The target is a DUF4327 domain-containing protein from cyanobacteria (Cyanophyceae), and the sequence used may be one domain of it. Its site combines helical surface with neighbouring loops, and the binder is an antibody Fv.

Target sequence: MNTTIKYDIEVIKEEALQLVKKRLVNRQQPIYTLCKYIPHRDWVNFELELEKNEFLLRDRIIDLLNHESWEDDAGCI

Starting design: VH: QVQLVQSGAEVKKPGASVKVSCKASGYTFTSYSIHWVRQAPGQGLEWVGWIMRLVGKTFYAQKFRGRVTMTRDTSISTAYMELSRLRSDDTAVYYCARGFEGEIGRYDIMDPWGRGTLVTVSS VL: QAVLTQPPSVSGAPGQRVTISCTGSSSNIGGDNFVHWYQQLPGTAPKLLIYENNNRPSGVPDRFSGSKSGTSASLAITGLQAEDEADYYCQSWDTSSRAEVFGGGTQLTVL

In silico complex, binder last:
């Protein structure tokens, strides 16, 4: 295994966002579309990290990129 | 040869729980997910949920959340489904099915299926 | 109530062609989701018949075929035989409920 990059959920989200910005993938496409841009040796780790964080390969990329706004959760107005 | 062998029929009273087992053989158990699907007498197929292959995270259909628990024991290649607070409309054949492992994104293919476990809920 | 709509029954004579429709929505068949088909012979567990819209597993005769267009899928059976008498179910992933969804089933009768 030759990776200096750890695939954790935050890395996956950032890579997905960059691919969307480059118009290589679409937010409505399944998350597994990202696997085209991941070396084959890293697919199990990618899937493992998704499973740990309760994402499915069949979820949409927009679901991966959605996160709560901390402004919505703030008690201060 | 890939096989899923399910536990025998159960008769339960309303309010009880049932735990159905599904023993896998002929393949690497942790390389595939397990789905649970039920079929009430004379009715169609209804997805209950699944247990994923890597960590064993579970996803349940909304109508069963809070009443169903899916587990597995990888040391004996066995998956379990426990359904609690049984009602008469839970009477059904409960199938386990292997999430067919193919190309990435094929976890929704169910092949093979167990023979099913009849759970009868009557007072 | 089944999420995917199938006709409750279809019939055909031996040697004829029948089709079984499966209608969904944009959250399942109409998305980038595959359609799978299962055959259930009387008194038996379902068996995978067609996967990923139009692929046959080993051992399924080529007279069975599938297609998908828009929010609908179709199973076609040509050269109808007595042993084809069974219930047929379509299945897809539904992104809105994050669940597998089945059609209500179609009972095929060979007359």
């Amino acid at each position: 295994m030759n990776t200096t990059i750890k695939y954790d959920i935050e890395v996956i989200k950032e890579e997905a966002l960059q691919l969307v910005k480059k118009r290589l993938v679409n937010r409505q496409q399944p998350i597994y579309t990202l696997c085209k841009y991941i070396p084959h040796r890293d697919w199990v780790n990618f899937e493992l990290e998704l499973e740990k964080n309760e994402f499915l390969l069949r979820d949409r990329i927009i679901d991966l990129l959605n996160h709560e706004s901390w402004e919505d959760d703030a008690g201060c107005i | 040869q890939v096989q899923l062998v399910q536990s025998g029929a159960e008769v339960k009273k309303p309010g009880a729980s049932v735990k159905v087992s599904c023993k896998a053989s002929g393949y690497t158990f942790t390389s595939y997910s397990i789905h649970w699907v039920r079929q009430a007498p004379g009715q169609g197929l209804e997805w209950v949920g699944w247990i994923m292959r890597l960590v064993g995270k579970t996803f349940y259909a909304q109508k069963f959340r809070g009443r169903v628990t899916m587990t597995r024991d990888t040391s004996i290649s066995t998956a379990y489904m426990e359904l609690s607070r049984l009602r008469s409309d839970d009477t059904a054949v409960y199938y386990c099915a292997r999430g067919f492992e193919g190309e990435i994104g094929r976890y929704d293919i169910m092949d093979p299926w167990g023979r099913g476990t009849l759970v009868t809920v009557s007072s | 109530q089944a999420v995917l709509t199938q006709p409750p029954s279809v019939s055909g004579a031996p040697g004829q062609r029948v089709t079984i429709s499966c209608t969904g929505s944009s959250s399942n068949i109409g998305g980038d989701n595959f359609v799978h088909w299962y055959q259930q012979l009387p008194g038996t567990a379902p068996k995978l018949l067609i996967y990923e819209n139009n692929n046959r597993p080993s051992g399924v005769p080529d007279r069975f075929s599938g297609s998908k267009s828009g929010t609908s899928a179709s199973l076609a059976i040509t050269g109808l035989q007595a042993e084809d008498e069974a219930d047929y179910y379509c299945q897809s992933w539904d992104t809105s409920s994050r669940a597998e969804v089945f059609g209500g089933g179609t009972q095929l009768t060979v007359l």

The target's helices contribute Y32, W43, V44, E47, L48, E51 and K52, and its loops contribute Q28 to P30 and E54 to R60. Numbering is sequential along each chain, with no antibody scheme applied. All structures and changes in binding here are predicted, and none is measured. Each round alters the best design so far, called the parent, and is compared with it.

What happens with heavy-chain M52I and light-chain F34M/R98D? Predicted binding is far weaker, and the model cannot place the variant reliably. In the parent, light-chain R98 forms a salt bridge with target D59 and a hydrogen bond to the backbone of E54. Aspartate would bring a negative charge to this acidic loop, a plausible cause, though the other substitutions may contribute.

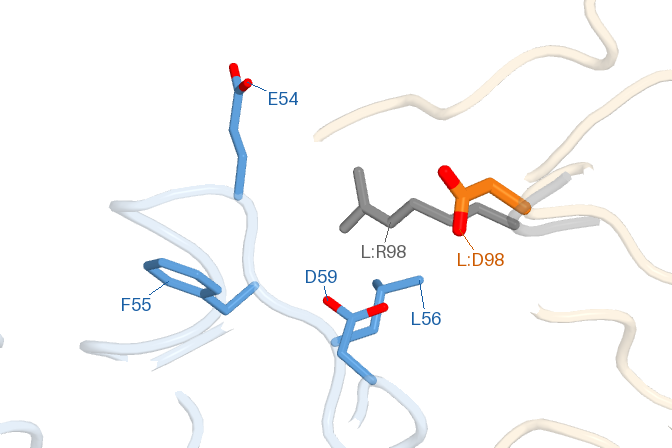
Light-chain R98D is overlaid on the parent's pose, with the old side chain gray, the new one orange and target E54, F55, L56 and D59 blue. In every panel, a dashed line is a polar contact in that particular model; the discussion ignores those that don't recur across predictions.

How does heavy-chain I104T/G105I/Y107F compare? Predicted binding is about the same, so the parent stays. Heavy-chain T104 loses the isoleucine's contacts with target Y32, C35 and W43, but I105 next door picks up Y32 and W43. Heavy-chain F107, lacking a hydroxyl, gives up the hydrogen bond to target E47 and lies against Y32, L57 and R58. The gains and losses may cancel.

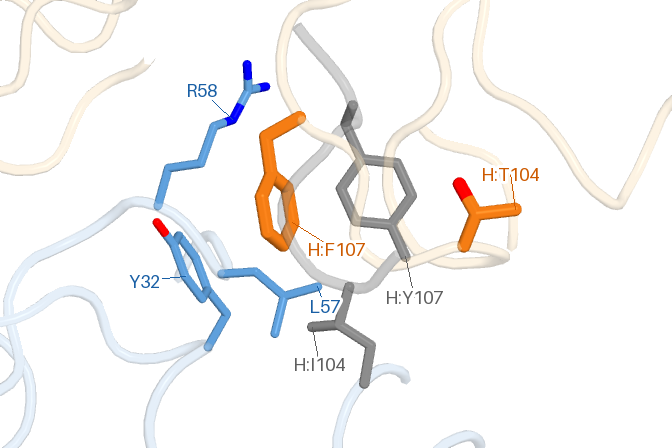
Heavy-chain I104T/Y107F is shown near target Y32, L57 and R58, with the parent overlaid on the new pose.

What does heavy-chain K57R/Y107I do? The variant is more likely to bind, by the model, and becomes the parent. Heavy-chain R57 keeps the salt bridge to target E54 and adds hydrogen bonds to the backbone of E51 and K52. Heavy-chain I107 trades the tyrosine's bond to target E47 for a backbone bond to R58. Heavy-chain E103 and R106 also gain bonds to target H40 and Y32, respectively. Either substitution could account for the gain.

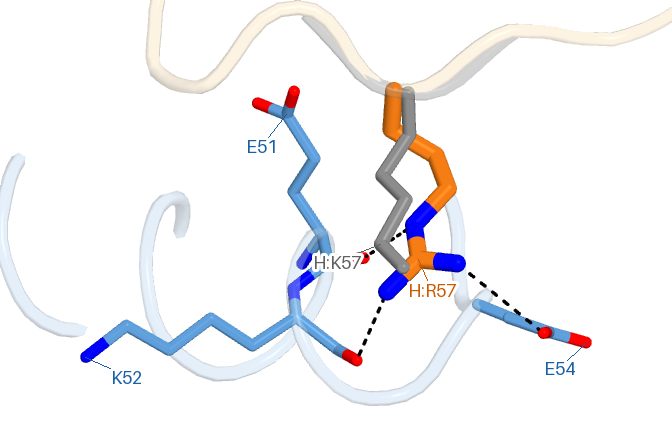
Heavy-chain K57R is shown with target E51, K52 and E54.

What follows from heavy-chain M52L/R57K? Predicted binding is stronger, and this design is carried forward. Heavy-chain L52 touches target E51 but loses the methionine's contact with L56, while the restored K57 keeps the salt bridge without arginine's extra bonds. Heavy-chain D108 gains contact with target R58, but the bonds from heavy-chain E103 and R106 disappear. These changes, mostly losses, do not explain the improvement.

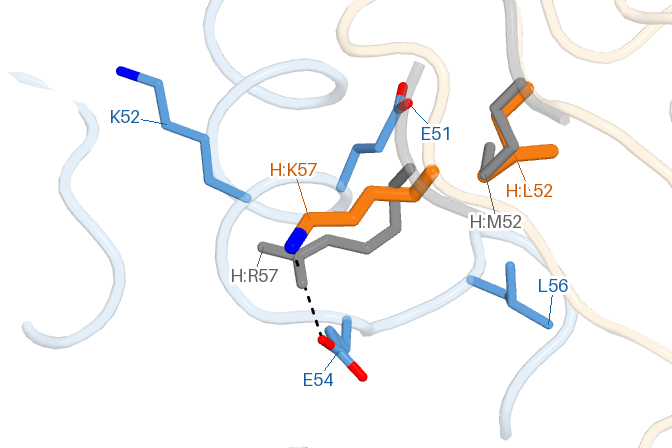
Heavy-chain M52L/R57K appears beside target E51, K52, E54 and L56.

How does heavy-chain G56Y/I107N fare? By the model, it is far less likely to bind. The backbone at heavy-chain positions 56 and 57 stops hydrogen bonding to target E51, perhaps because glycine allows a loop shape that tyrosine resists. The polar heavy-chain N107 only grazes target R58, whereas isoleucine rests against Y32, L57 and R58. Both CDR-H2 and CDR-H3 thus lose contact.

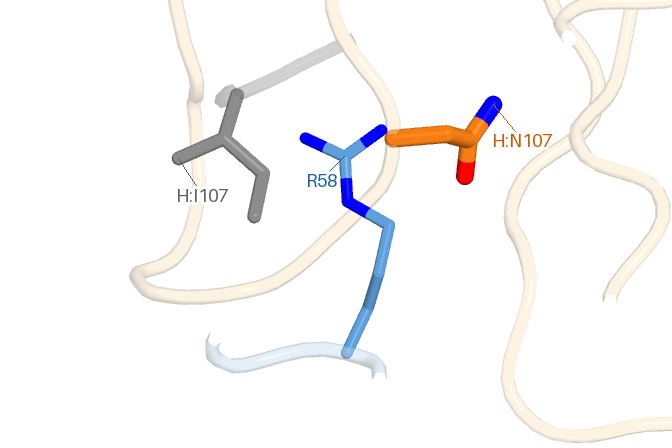
Heavy-chain I107N is shown near target R58, with the parent overlaid on the new pose.

What about heavy-chain L52M/L54H? Predicted binding is weaker. Heavy-chain M52 regains target L56, and heavy-chain H54 keeps the leucine's contacts while adding a hydrogen bond to target E47. However, heavy-chain E101 now sits near the like-charged target E51. That repulsion, or a more polar side chain against target L48, may outweigh the added contacts.

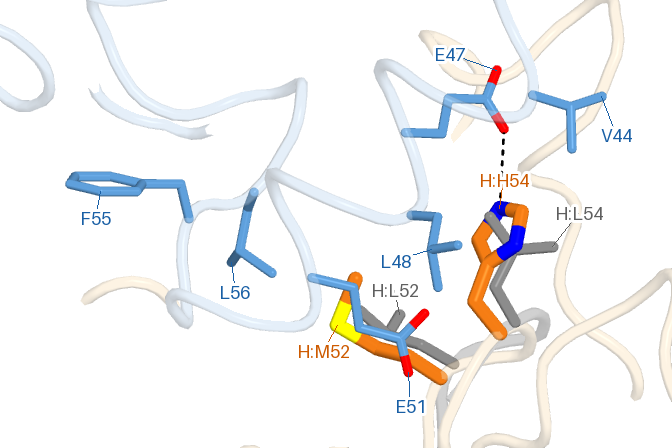
Heavy-chain L52M/L54H is drawn with target V44, E47, L48, E51 and L56.

What is the effect of heavy-chain V55S/I107Y? The model rates this variant less likely to bind. Heavy-chain S55 adds a side-chain hydrogen bond to target E51, but the backbone bonds to E51 from heavy-chain L54, G56 and K57 are lost. Heavy-chain Y107 only brushes target R58, giving up the isoleucine's contacts with Y32 and L57. This round cannot separate the two effects.

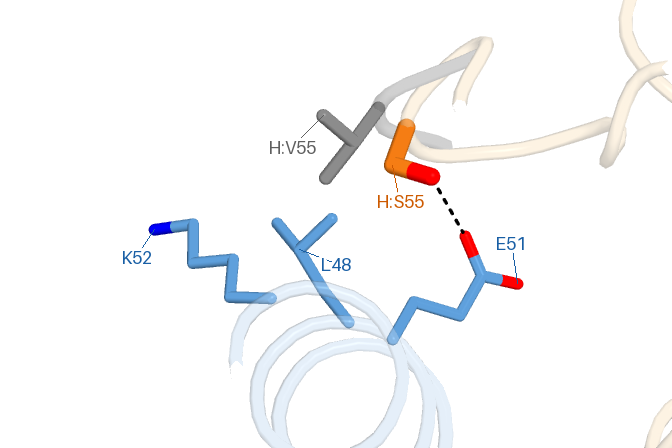
Heavy-chain V55S is shown with target L48, E51 and K52.

What comes of heavy-chain K57Y with light-chain D32K/W93Y? Predicted binding is much weaker, with no dependable structure for the complex. Tyrosine cannot make the salt bridge from heavy-chain K57 to target E54. In the parent, light-chain D32 meets target P30 and light-chain W93 covers target L56 and R58, so several parts of the interface are altered at once.

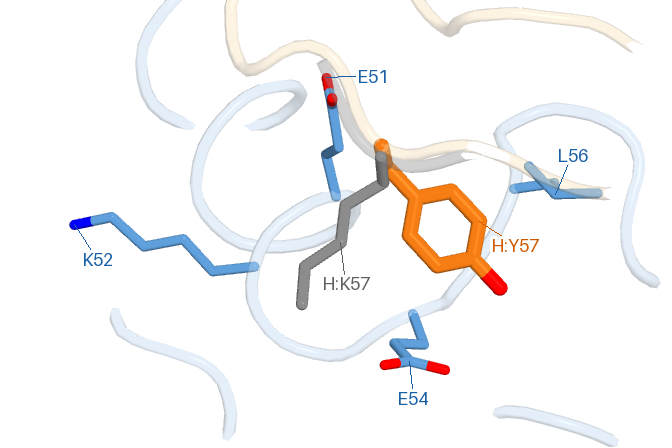
Heavy-chain K57Y is overlaid on the parent's pose near target E51, K52, E54 and L56.

And heavy-chain D108Y with light-chain D32E/W93I? This design is far less likely to bind, by the model, and its position on the target is uncertain. Heavy-chain D108 and light-chain W93 both lie against target R58 in the parent. Isoleucine lacks the broad aromatic face that suits an arginine neighbour, and the new tyrosine might crowd the same spot, but neither is tested alone.

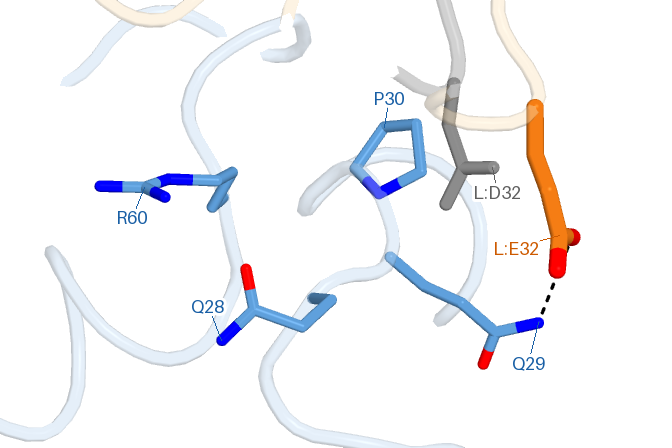
Light-chain D32E appears with target Q28, Q29, P30 and R60.

How does the parent respond to heavy-chain F59A/D108S and light-chain F34L? Its predicted binding becomes weaker. Heavy-chain A59 no longer reaches target E54 and L56, and light-chain L34 loses a faint contact with target Y32. Heavy-chain S108 gains a hydrogen bond to target R58, which may be too little to repay the lost aromatic packing.

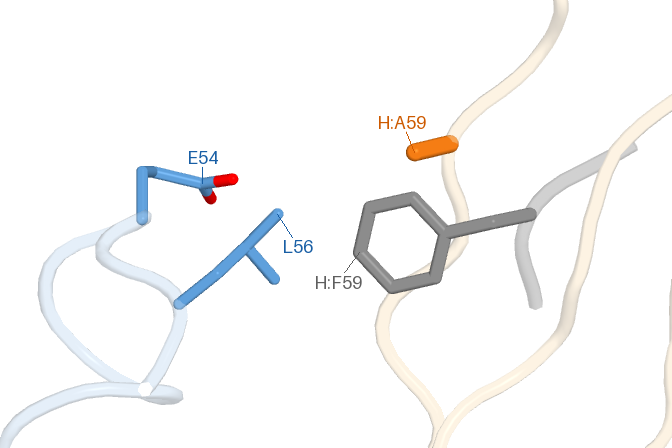
Heavy-chain F59A is shown beside target E54 and L56.

What do heavy-chain R53G/K57R and light-chain R98H do together? They make predicted binding far weaker, and the model settles on no trustworthy arrangement. The substitutions remove the arginines that pair heavy-chain position 53 with target E47 and light-chain position 98 with target D59. Those losses seem likelier causes than heavy-chain R57, which an earlier parent accommodates.

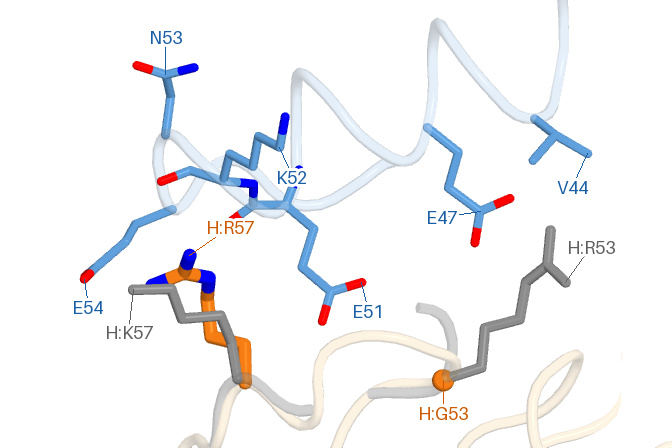
Heavy-chain R53G/K57R is overlaid on the parent's pose near target V44, E47, E51, K52 and E54.

What happens with heavy-chain V55S/D108G and light-chain E100D? Predicted binding is stronger, and the variant becomes the parent. Light-chain D100 forms a salt bridge with target R58, which the parent's glutamate hardly contacts. Heavy-chain G108 largely withdraws from that arginine, possibly making room for the pairing. Heavy-chain S55 again bonds to target E51 as neighbouring backbone bonds disappear. Since this serine also occurs in a less favored variant, the changes around target R58 are the more tempting explanation, though unproven.

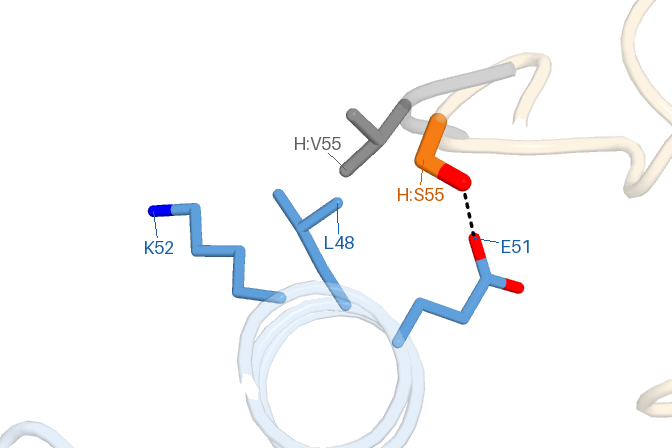
Heavy-chain V55S is drawn beside target L48, E51 and K52.

How does light-chain D32E/R98Y compare? It is much less likely to bind, by the model. Light-chain Y98 still touches target L56 and hydrogen bonds to D59, but loses the salt bridge and the bond to the E54 backbone. Light-chain E32 only skims target P30, and heavy-chain K57 loses its salt bridge to target E54. A neutral hydrogen bond donor seems a poor replacement for arginine here.

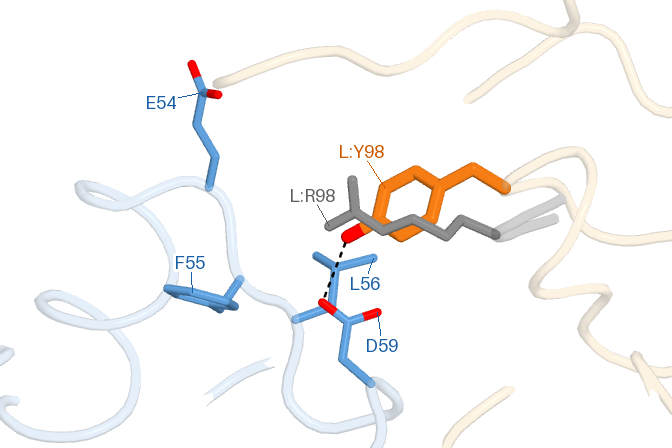
Light-chain R98Y is shown with target E54, F55, L56 and D59.

What about heavy-chain I104L with light-chain F34I/R98M? The result is far weaker predicted binding. Heavy-chain L104 keeps target Y32 and W43 and adds C35, and light-chain I34 settles against target Y32. Light-chain M98, however, makes neither of arginine's polar interactions and scarcely reaches target L56 and D59. The extra nonpolar contact apparently cannot compensate.

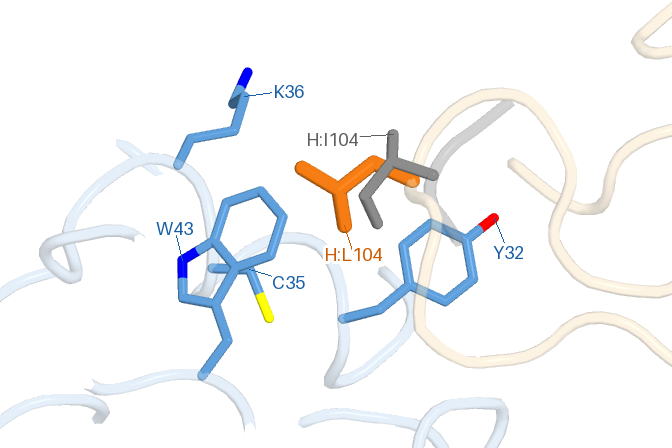
Heavy-chain I104L appears with target Y32, C35, K36 and W43.

What follows from heavy-chain I107F and light-chain T95Y/R98H? The model finds binding far less likely. Heavy-chain F107 keeps target Y32 and exchanges R58 for L57, while light-chain Y95 touches target R60 as threonine does. Light-chain H98 offers only a hydrogen bond to target D59, and heavy-chain W50, S55 and I104 each lose some packing. The missing arginine is again a likely contributor.

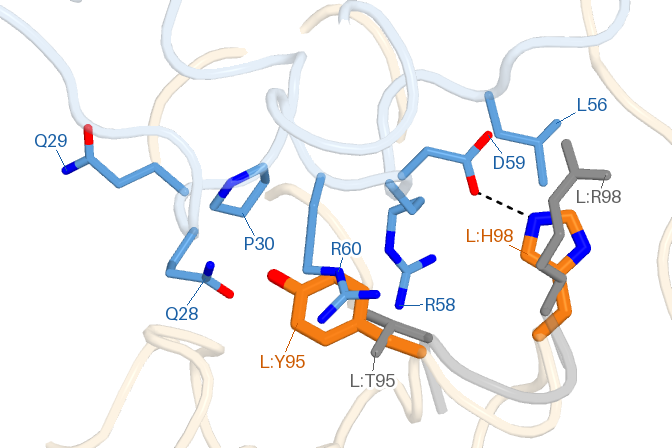
Light-chain T95Y/R98H is shown with target P30, L56, R58, D59 and R60.

The best design is the one from the twelfth round, carrying heavy-chain M52L/V55S/Y107I/D108G and light-chain E100D. Its predicted binding is far stronger than that of the starting design, and its interface is modelled with confidence.

Final design: VH: QVQLVQSGAEVKKPGASVKVSCKASGYTFTSYSIHWVRQAPGQGLEWVGWILRLSGKTFYAQKFRGRVTMTRDTSISTAYMELSRLRSDDTAVYYCARGFEGEIGRIGIMDPWGRGTLVTVSS VL: QAVLTQPPSVSGAPGQRVTISCTGSSSNIGGDNFVHWYQQLPGTAPKLLIYENNNRPSGVPDRFSGSKSGTSASLAITGLQAEDEADYYCQSWDTSSRADVFGGGTQLTVL

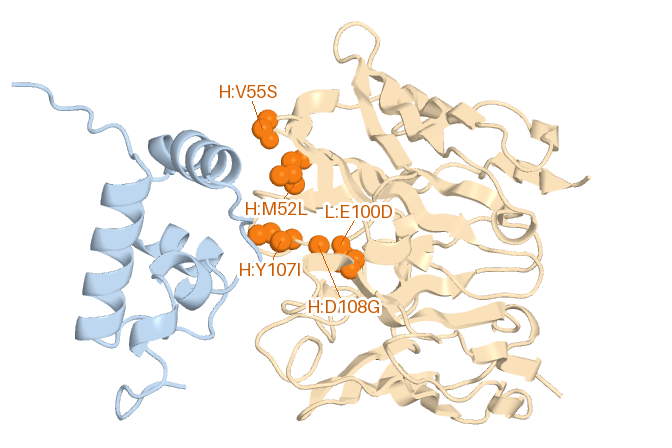
The whole final complex shows the target in pale blue and the binder in pale orange, with side chains that differ from the start as orange spheres.

Against this target, the predictions favor complementary charges: heavy-chain R53 facing target E47, lysine or arginine at heavy-chain position 57 facing target E54, light-chain R98 facing target D59, and light-chain D100 facing target R58. The evidence is most consistent for light-chain R98. Every variant replacing it, whether with aspartate, histidine, tyrosine or methionine, has far weaker predicted binding, although each carries other substitutions too.

Around those charges, the predictions favor nonpolar and aromatic cover. Heavy-chain W50, L52 and F59 and light-chain W93 surround target L56, heavy-chain L54 meets target V44 and L48, and heavy-chain I104 and I107 lie against target Y32. The best design keeps side chains small at heavy-chain positions 55 and 56, near target E51, and at heavy-chain position 108, near target R58. The combined substitutions suggest avoiding loss of the salt bridges, smaller residues at heavy-chain F59 or light-chain W93, bulk at heavy-chain G56, and polar side chains at heavy-chain position 107.